Our target is the bacterial UPF0435 protein OB1527.

Its sequence: MNLDQPSTENMKYILDTLAEELQIVNRSIMEVEDYNLDKYEDLKMMYEMVKTKGQLSALEKQAFIQELSSIRK

The starting nanobody, numbered sequentially along the chain: EVQLLESGGGEVQPGGSLRLSCAASGFNFPLVAMSWYRQAPGKQREWVSTIRFDDSTDYAESVKGRFTISRDNAKNTLYLQMSSLRAEDTAVYYCATGGPLRLRPQSEEPEYWGQGTLVTVKP

Here is the predicted structure of the unmutated complex.
Amino acid sequence: MNLDQPSTENMKYILDTLAEELQIVNRSIMEVEDYNLDKYEDLKMMYEMVKTKGQLSALEKQAFIQELSSIRK
Amino acid sequence: EVQLLESGGGEVQPGGSLRLSCAASGFNFPLVAMSWYRQAPGKQREWVSTIRFDDSTDYAESVKGRFTISRDNAKNTLYLQMSSLRAEDTAVYYCATGGPLRLRPQSEEPEYWGQGTLVTVKP
Repeated sequence: MNLDQPSTENMKYILDTLAEELQIVNRSIMEVEDYNLDKYEDLKMMYEMVKTKGQLSALEKQAFIQELSSIRK
Repeated sequence: EVQLLESGGGEVQPGGSLRLSCAASGFNFPLVAMSWYRQAPGKQREWVSTIRFDDSTDYAESVKGRFTISRDNAKNTLYLQMSSLRAEDTAVYYCATGGPLRLRPQSEEPEYWGQGTLVTVKP
């Protein structure tokens, strides 16, 4: 998957992947429409951090969810 | 506000050990890279070690094999375990970070620093 260019399609893929890795049950907070494309690099950074680490502790998942909340519309 | 508070410094004999702590607050601690630096009297501040989100670590050549950086995300605390201490390790030790994740990540150029804790290795 080439994520180098910001796009709504790439952002949706990032959010879907983050939702899966963070075990977010309520997917309504992961709607691509709730995020501005100018936040793409922040979302991409979180995606890369999560993919590199693999297993996340409960505290780490909470920290990422807090970060997502801070950048959501 | 980002706050960093070091502790655990003191006097130790050559070959001895110390464990430094850094209590952190005001940022998303588990997601942010953390570093130790030190400054000996009359010298420039120098990088010692870094731990990152994925628990990867790097060390200055001068401390490799003797110092271990670690952290406890539940306590928002960074540690430096120092062993086989030498006179050359005498310095004020600082914890530092490049800042919250929402700010663009920085390389090894921290913006936030603690007050420091003095480590003295007796001759």

Every structure here is a computer model, and every effect on binding is predicted from those models rather than measured.

## Round 1: Position 54

We begin with Asp54→Gly in the binder's CDR2 loop. If this swap goes ahead, the parent, meaning our best design so far, is predicted to be outperformed. Asp54 only grazes the target's Lys53, and glycine does the same, so the local contacts don't explain the gain. Over in CDR3, however, the binder's Leu101 picks up the target's Met45, which may reflect a small shift in how the nanobody sits. We carry Gly54 forward.

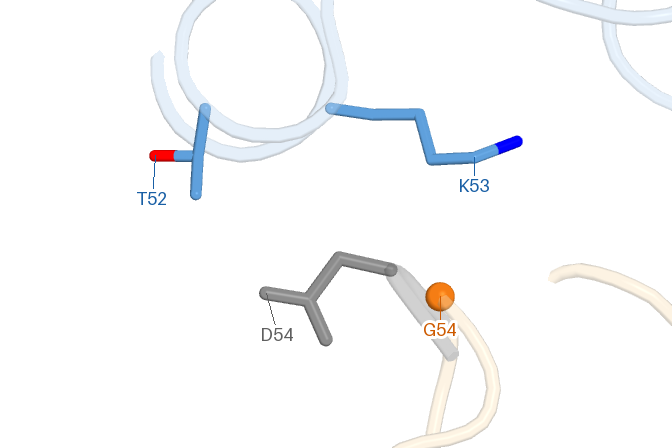
Asp54→Gly beside target Thr52 and Lys53, with the old side chain in gray, the new residue in orange and the target's residues in blue. Here and below, any dashes link polar atoms that lie close in one sampled model; some don't hold up in repeat predictions, and the text doesn't count them.

## Round 2: Position 31

The binder with Leu31→Asn, in CDR1, is predicted to underperform the parent by a wide margin. Leucine rests against Ala63, Phe64 and Glu67 on a target helix, whereas the asparagine variant finds no reliable placement. The two side chains are similar in size, so the likely trouble is a polar amide where the target offers a methyl group and an aromatic ring. We keep leucine.

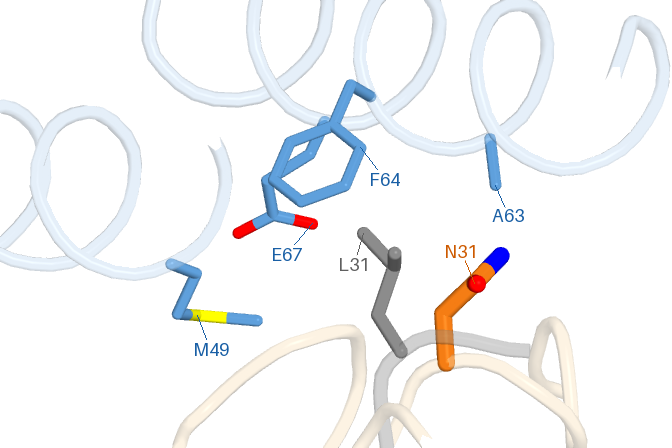
Leu31→Asn among target Met49, Ala63, Phe64 and Glu67.

## Round 3: Positions 28 and 103

With Asn28→Arg in CDR1 and Leu103→Asn in CDR3, the modelled interface is likely far worse than the parent's. In the parent, Asn28 hydrogen-bonds to the target's Glu67 and Ala63 backbone, while Leu103 leans on the target's Glu41. The variant's position is too uncertain to read contacts from, and we can't divide the blame between two simultaneous swaps. Neither stays.

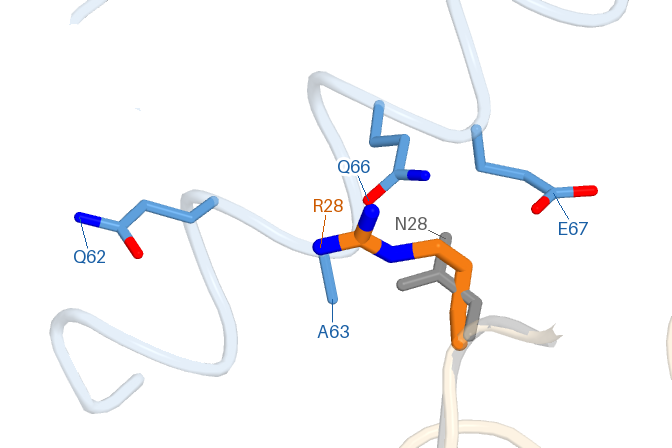
Asn28→Arg, overlaid on the parent's pose, near target Gln62, Ala63, Gln66 and Glu67.

## Round 4: Positions 30 and 33

If we make Pro30→Ile and Ala33→Pro together in CDR1, we expect the parent to be outperformed. Pro30 touches just Ala63 on the target, while isoleucine spreads across Leu59, Glu60 and Ala63. Position 33 has no consistent contact before or after, and the binder's Leu101 lets go of the target's Met49. A branched hydrocarbon covering more of the helix is a plausible benefit, but Pro33 could also be shaping the loop, so the credit belongs to the pair. Both join the parent.

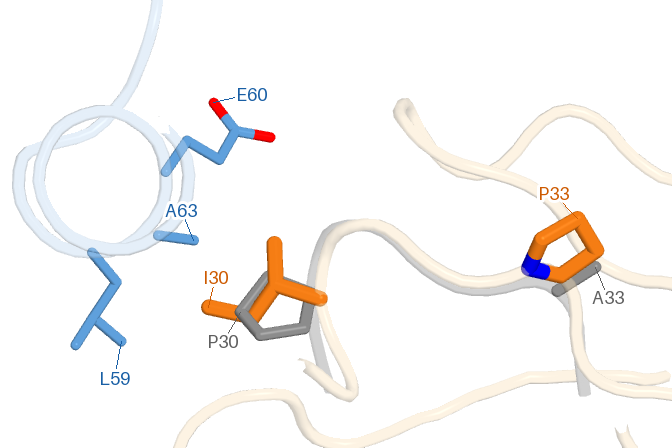
Pro30→Ile and Ala33→Pro, shown with target Leu59, Glu60 and Ala63.

## Round 5: Position 28

The binder with Asn28→Trp is predicted to fall far short of the parent. Asparagine's compact amide can both donate and accept hydrogen bonds, and here it nestles against the target's Ala63 while bonding to that residue's backbone and to Glu67. With tryptophan, no convincing complex emerges. A bulky indole presumably can't reproduce that close polar fit, and Asn28 remains.

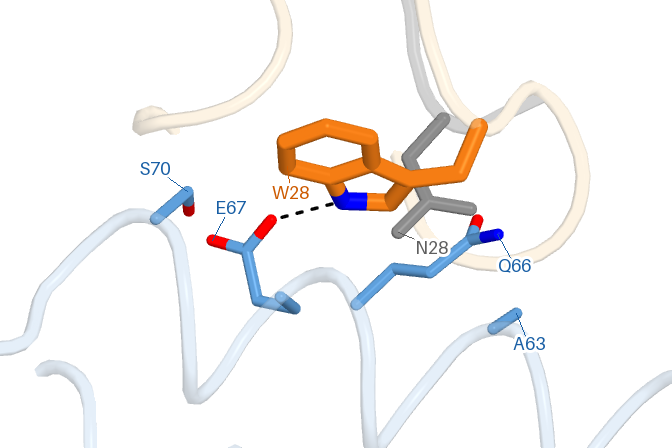
Asn28→Trp next to target Ala63, Gln66, Glu67 and Ser70.

## Round 6: Position 31

For Leu31→Thr, the computed interface is likely much poorer than the parent's. By now, leucine reaches the target's Met49 as well as Ala63, Phe64 and Glu67. Threonine keeps the latter contacts and adds a hydrogen bond to Glu67, against which the binder's Asn28 now also rests, but it loses Met49. Apparently a new hydrogen bond doesn't repay the loss of leucine's nonpolar reach. The parent stands.

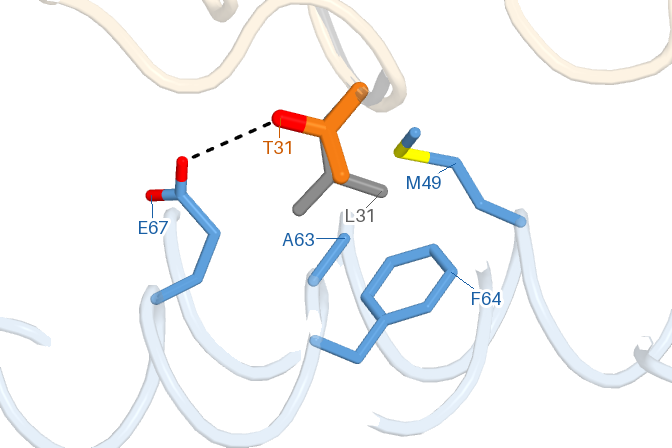
Leu31→Thr facing target Met49, Ala63, Phe64 and Glu67.

## Round 7: Position 31

If Leu31→Ile goes ahead, the parent is predicted to be the better binder. Isoleucine meets the same target residues, Met49, Ala63, Phe64 and Glu67, and the binder's Leu101 even gains the target's Met46, so the contacts alone don't account for the drop. Perhaps branching closer to the backbone makes for a less comfortable fit. We stay with leucine.

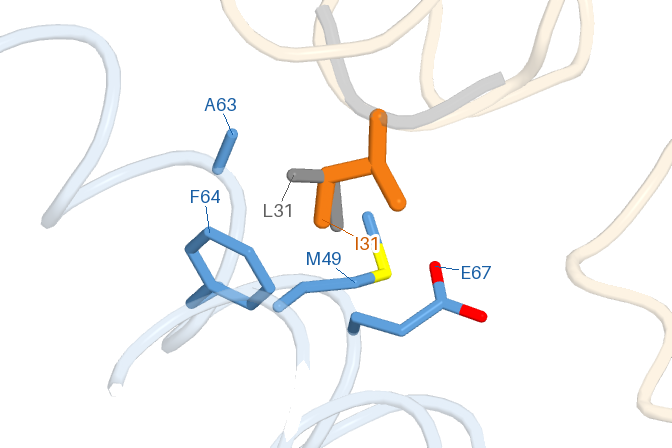
Leu31→Ile against target Met49, Ala63, Phe64 and Glu67.

## Round 8: Position 53

The binder with Phe53→Trp, in CDR2, roughly matches the parent in predicted binding. Phenylalanine sits among the target's Met49, Lys53, Glu60 and Phe64. Tryptophan retains all of these, reaches Leu56 and hydrogen-bonds to the Met49 backbone, while the binder's Leu101 regains that same methionine. Notice that the extra contacts bring no clear advantage, which suggests that a phenyl ring already supplies most of what this site rewards. Phe53 stays.

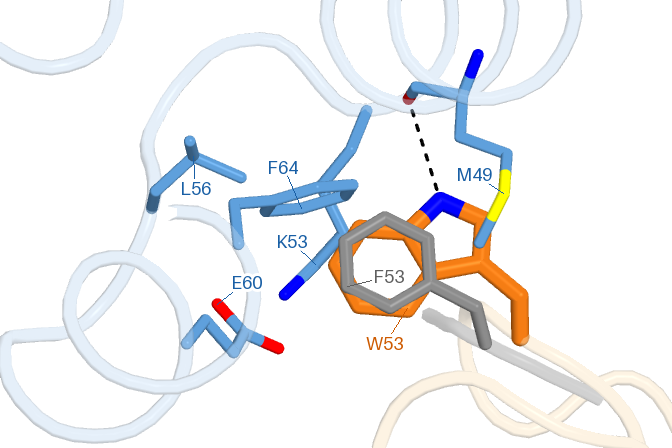
Phe53→Trp surrounded by target Met49, Lys53, Leu56, Glu60 and Phe64.

## Round 9: Position 103

With Leu103→Arg, the predicted interface is likely far weaker than the parent's. Leu103 has no lasting target contact in this parent, yet the arginine variant can't be placed with any certainty, so contacts give us no explanation. One possibility is that CDR3 needs a nonpolar residue here to sit well beside the target. We leave this swap behind.

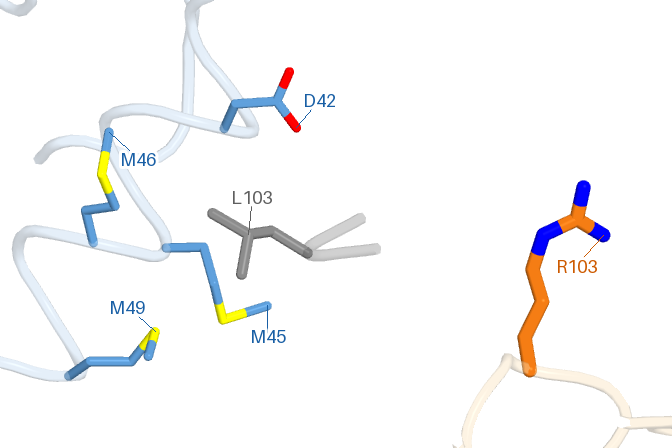
Leu103→Arg, overlaid on the parent's pose, near target Asp42, Met45, Met46 and Met49.

## Round 10: Position 31

If we make Leu31→Trp, we expect the parent to remain the better binder by far. Where leucine fits among the target's Met49, Ala63, Phe64 and Glu67, tryptophan leaves us without a trustworthy arrangement. Being hydrophobic seems insufficient, and the rigid double ring is probably too large for the space. The parent is unchanged.

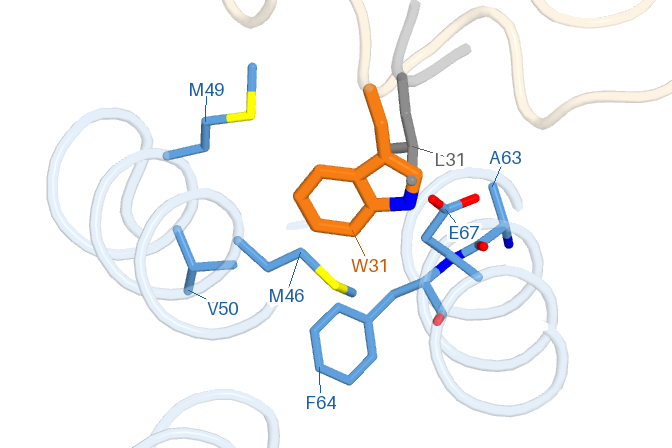
Leu31→Trp amid target Met46, Met49, Val50, Ala63, Phe64 and Glu67.

## Round 11: Position 31

The binder with Leu31→Asn, this time alongside Ile30 and Pro33, is predicted to underperform the parent severely. Leucine's contacts with the target's Met49, Ala63, Phe64 and Glu67 give way to an ill-defined complex. This echoes round 2, so changing the neighbouring residues hasn't made an amide acceptable here. We keep Leu31.

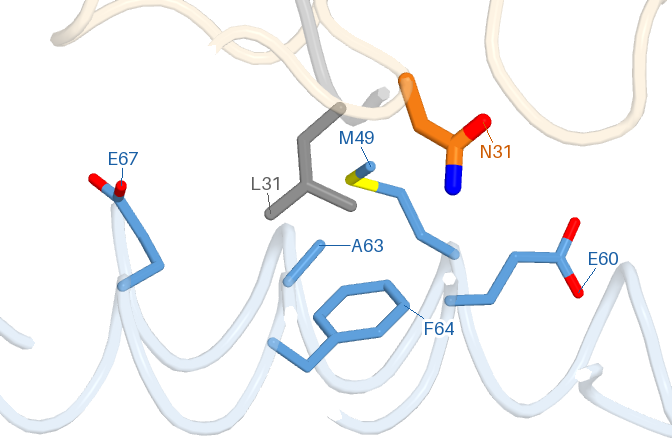
Leu31→Asn, overlaid on the parent's pose, with target Met49, Glu60, Ala63, Phe64 and Glu67.

## Round 12: Position 31

For Leu31→Met, the modelled interface is likely worse than the parent's. Methionine preserves leucine's contacts and extends to the target's Met46, so lost contact isn't the explanation. Its flexible chain may simply cost more to hold still. Like isoleucine, this medium-sized nonpolar residue does less harm than the polar or very bulky options, but leucine stays.

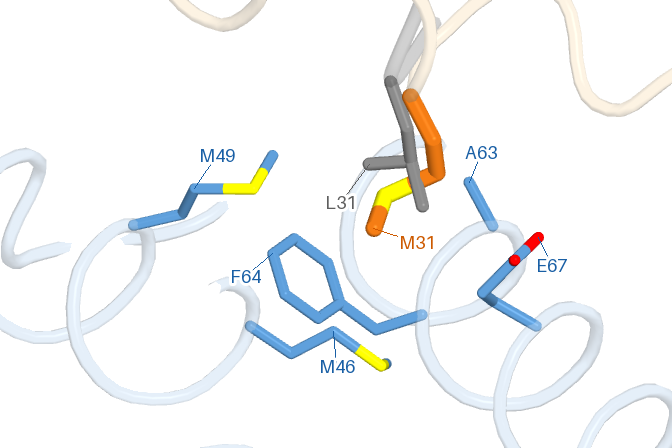
Leu31→Met beside target Met46, Met49, Ala63, Phe64 and Glu67.

## Round 13: Position 28

If Asn28→Phe goes ahead, the parent is predicted to be much the stronger binder. A phenyl ring has no way to make asparagine's hydrogen bonds to the target's Glu67 and Ala63 backbone, and the variant settles into no dependable position. Together with tryptophan, this suggests that aromatic surface can't replace a small polar group here. Asn28 is retained.

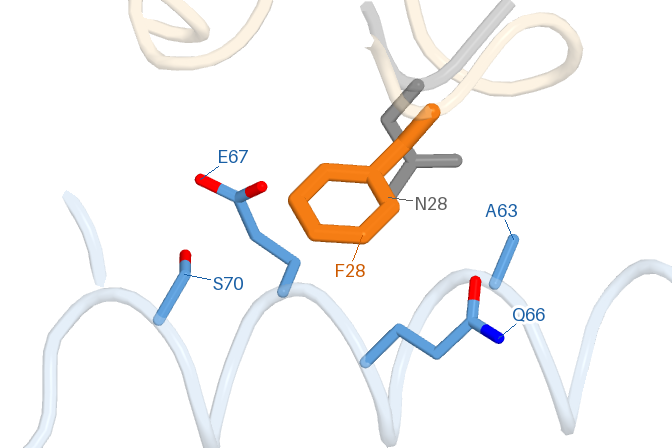
Asn28→Phe near target Ala63, Gln66, Glu67 and Ser70.

## Round 14: Positions 30 and 53

The binder with Ile30→His and Phe53→Ile trails far behind the parent in predicted binding. Ile30 covers the target's Leu59, Glu60 and Ala63, and Phe53 covers its Met49, Lys53, Glu60 and Phe64. After the swaps, we can't say how the nanobody sits. Added polarity at 30, the missing ring at 53, or both could be responsible. We take neither forward.

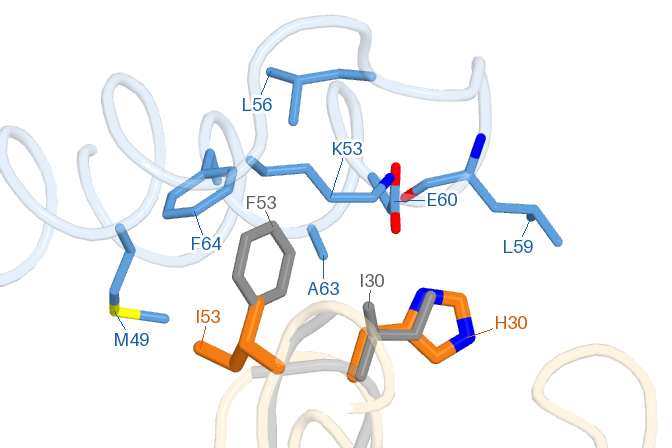
Phe53→Ile and Ile30→His, overlaid on the parent's pose, with target Met49, Lys53, Leu56, Leu59, Glu60, Ala63 and Phe64.

## Round 15: Positions 31 and 104

With Leu31→Thr and Arg104→Lys, the computed interface is likely far worse than the parent's. Threonine holds on to the target's Ala63 and Phe64 but gives up Met49 and Glu67. At binder position 104, neither side chain consistently engages the target. Threonine alone is very costly in round 6, so it could explain this result, and lysine's effect remains unknown. Both are dropped.

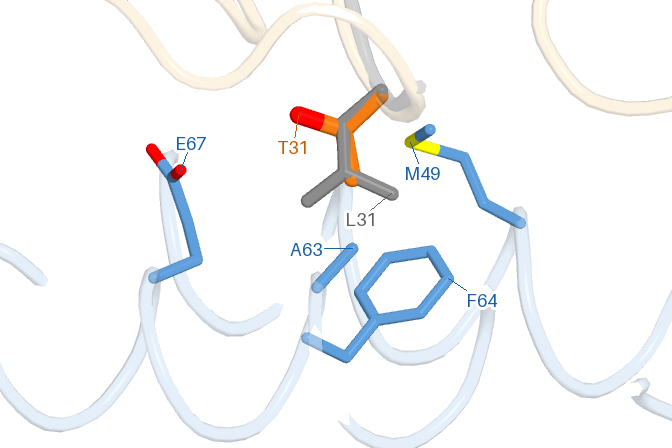
Leu31→Thr shown with target Met49, Ala63, Phe64 and Glu67.

## Round 16: Position 101

If we make Leu101→Gly in CDR3, we expect the parent to be outperformed. Leucine lies against the target's Glu67, which glycine merely brushes. But further along the loop, the binder's Leu103 now settles onto the target's Met49 and Glu67, and the binder's Arg104 onto the target's Met45. Removing a side chain and freeing the backbone plausibly lets these neighbours move in. We keep Gly101.

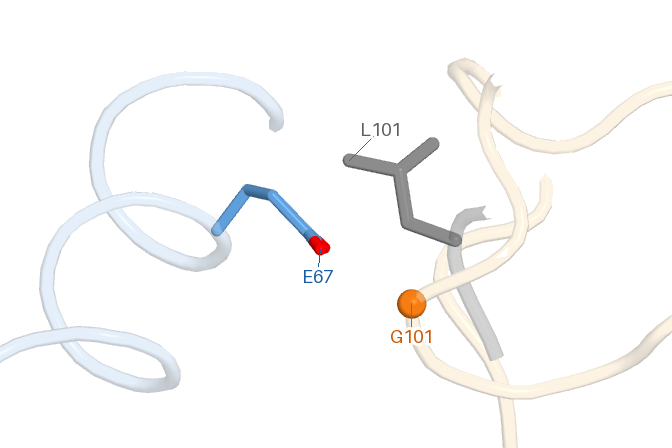
Leu101→Gly beside target Glu67.

## What the predictions favor

Our best design overall carries Pro30→Ile, Ala33→Pro, Asp54→Gly and Leu101→Gly. It is predicted to bind far better than the starting nanobody, and its interface is modelled with confidence.

Its sequence: EVQLLESGGGEVQPGGSLRLSCAASGFNFILVPMSWYRQAPGKQREWVSTIRFGDSTDYAESVKGRFTISRDNAKNTLYLQMSSLRAEDTAVYYCATGGPGRLRPQSEEPEYWGQGTLVTVKP

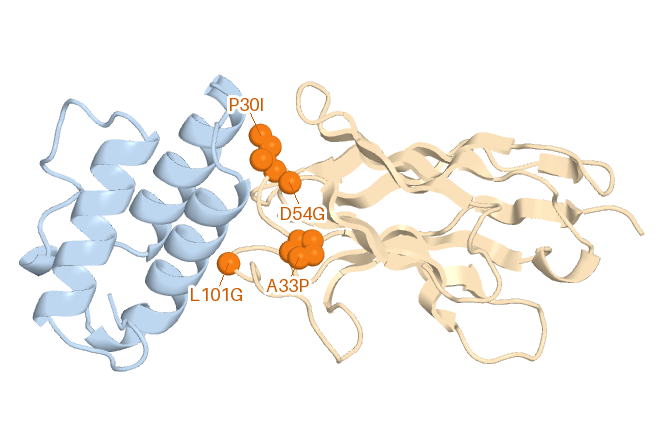
The whole final complex, with the target in pale blue, the binder in pale orange and the side chains that differ from the start as orange spheres.

So what does this target want? It offers a mostly helical surface, with nonpolar Met49, Ala63 and Phe64 bordered by charged residues. Against that patch, the predictions favor leucine at binder position 31 and an aromatic ring at 53, either phenylalanine or tryptophan. They favor asparagine at 28, hydrogen-bonding to the target's Glu67 and Ala63 backbone, and Ile30, introduced together with Pro33, lying along the same helix.

In CDR3, Leu103 ends up against the target's Met46, Met49 and Glu67, while Arg104 rests on the target's Met45 and hydrogen-bonds to its Glu41 backbone. Glycine is favored at binder positions 54 and 101, perhaps because it lets other residues reach the surface.

The predictions argue against aromatics at 28, arginine at 103, and polar or oversized side chains at 31, where even isoleucine and methionine lose ground. Throughout, they seem to favor the shape and chemistry of a side chain over how much of the target it touches.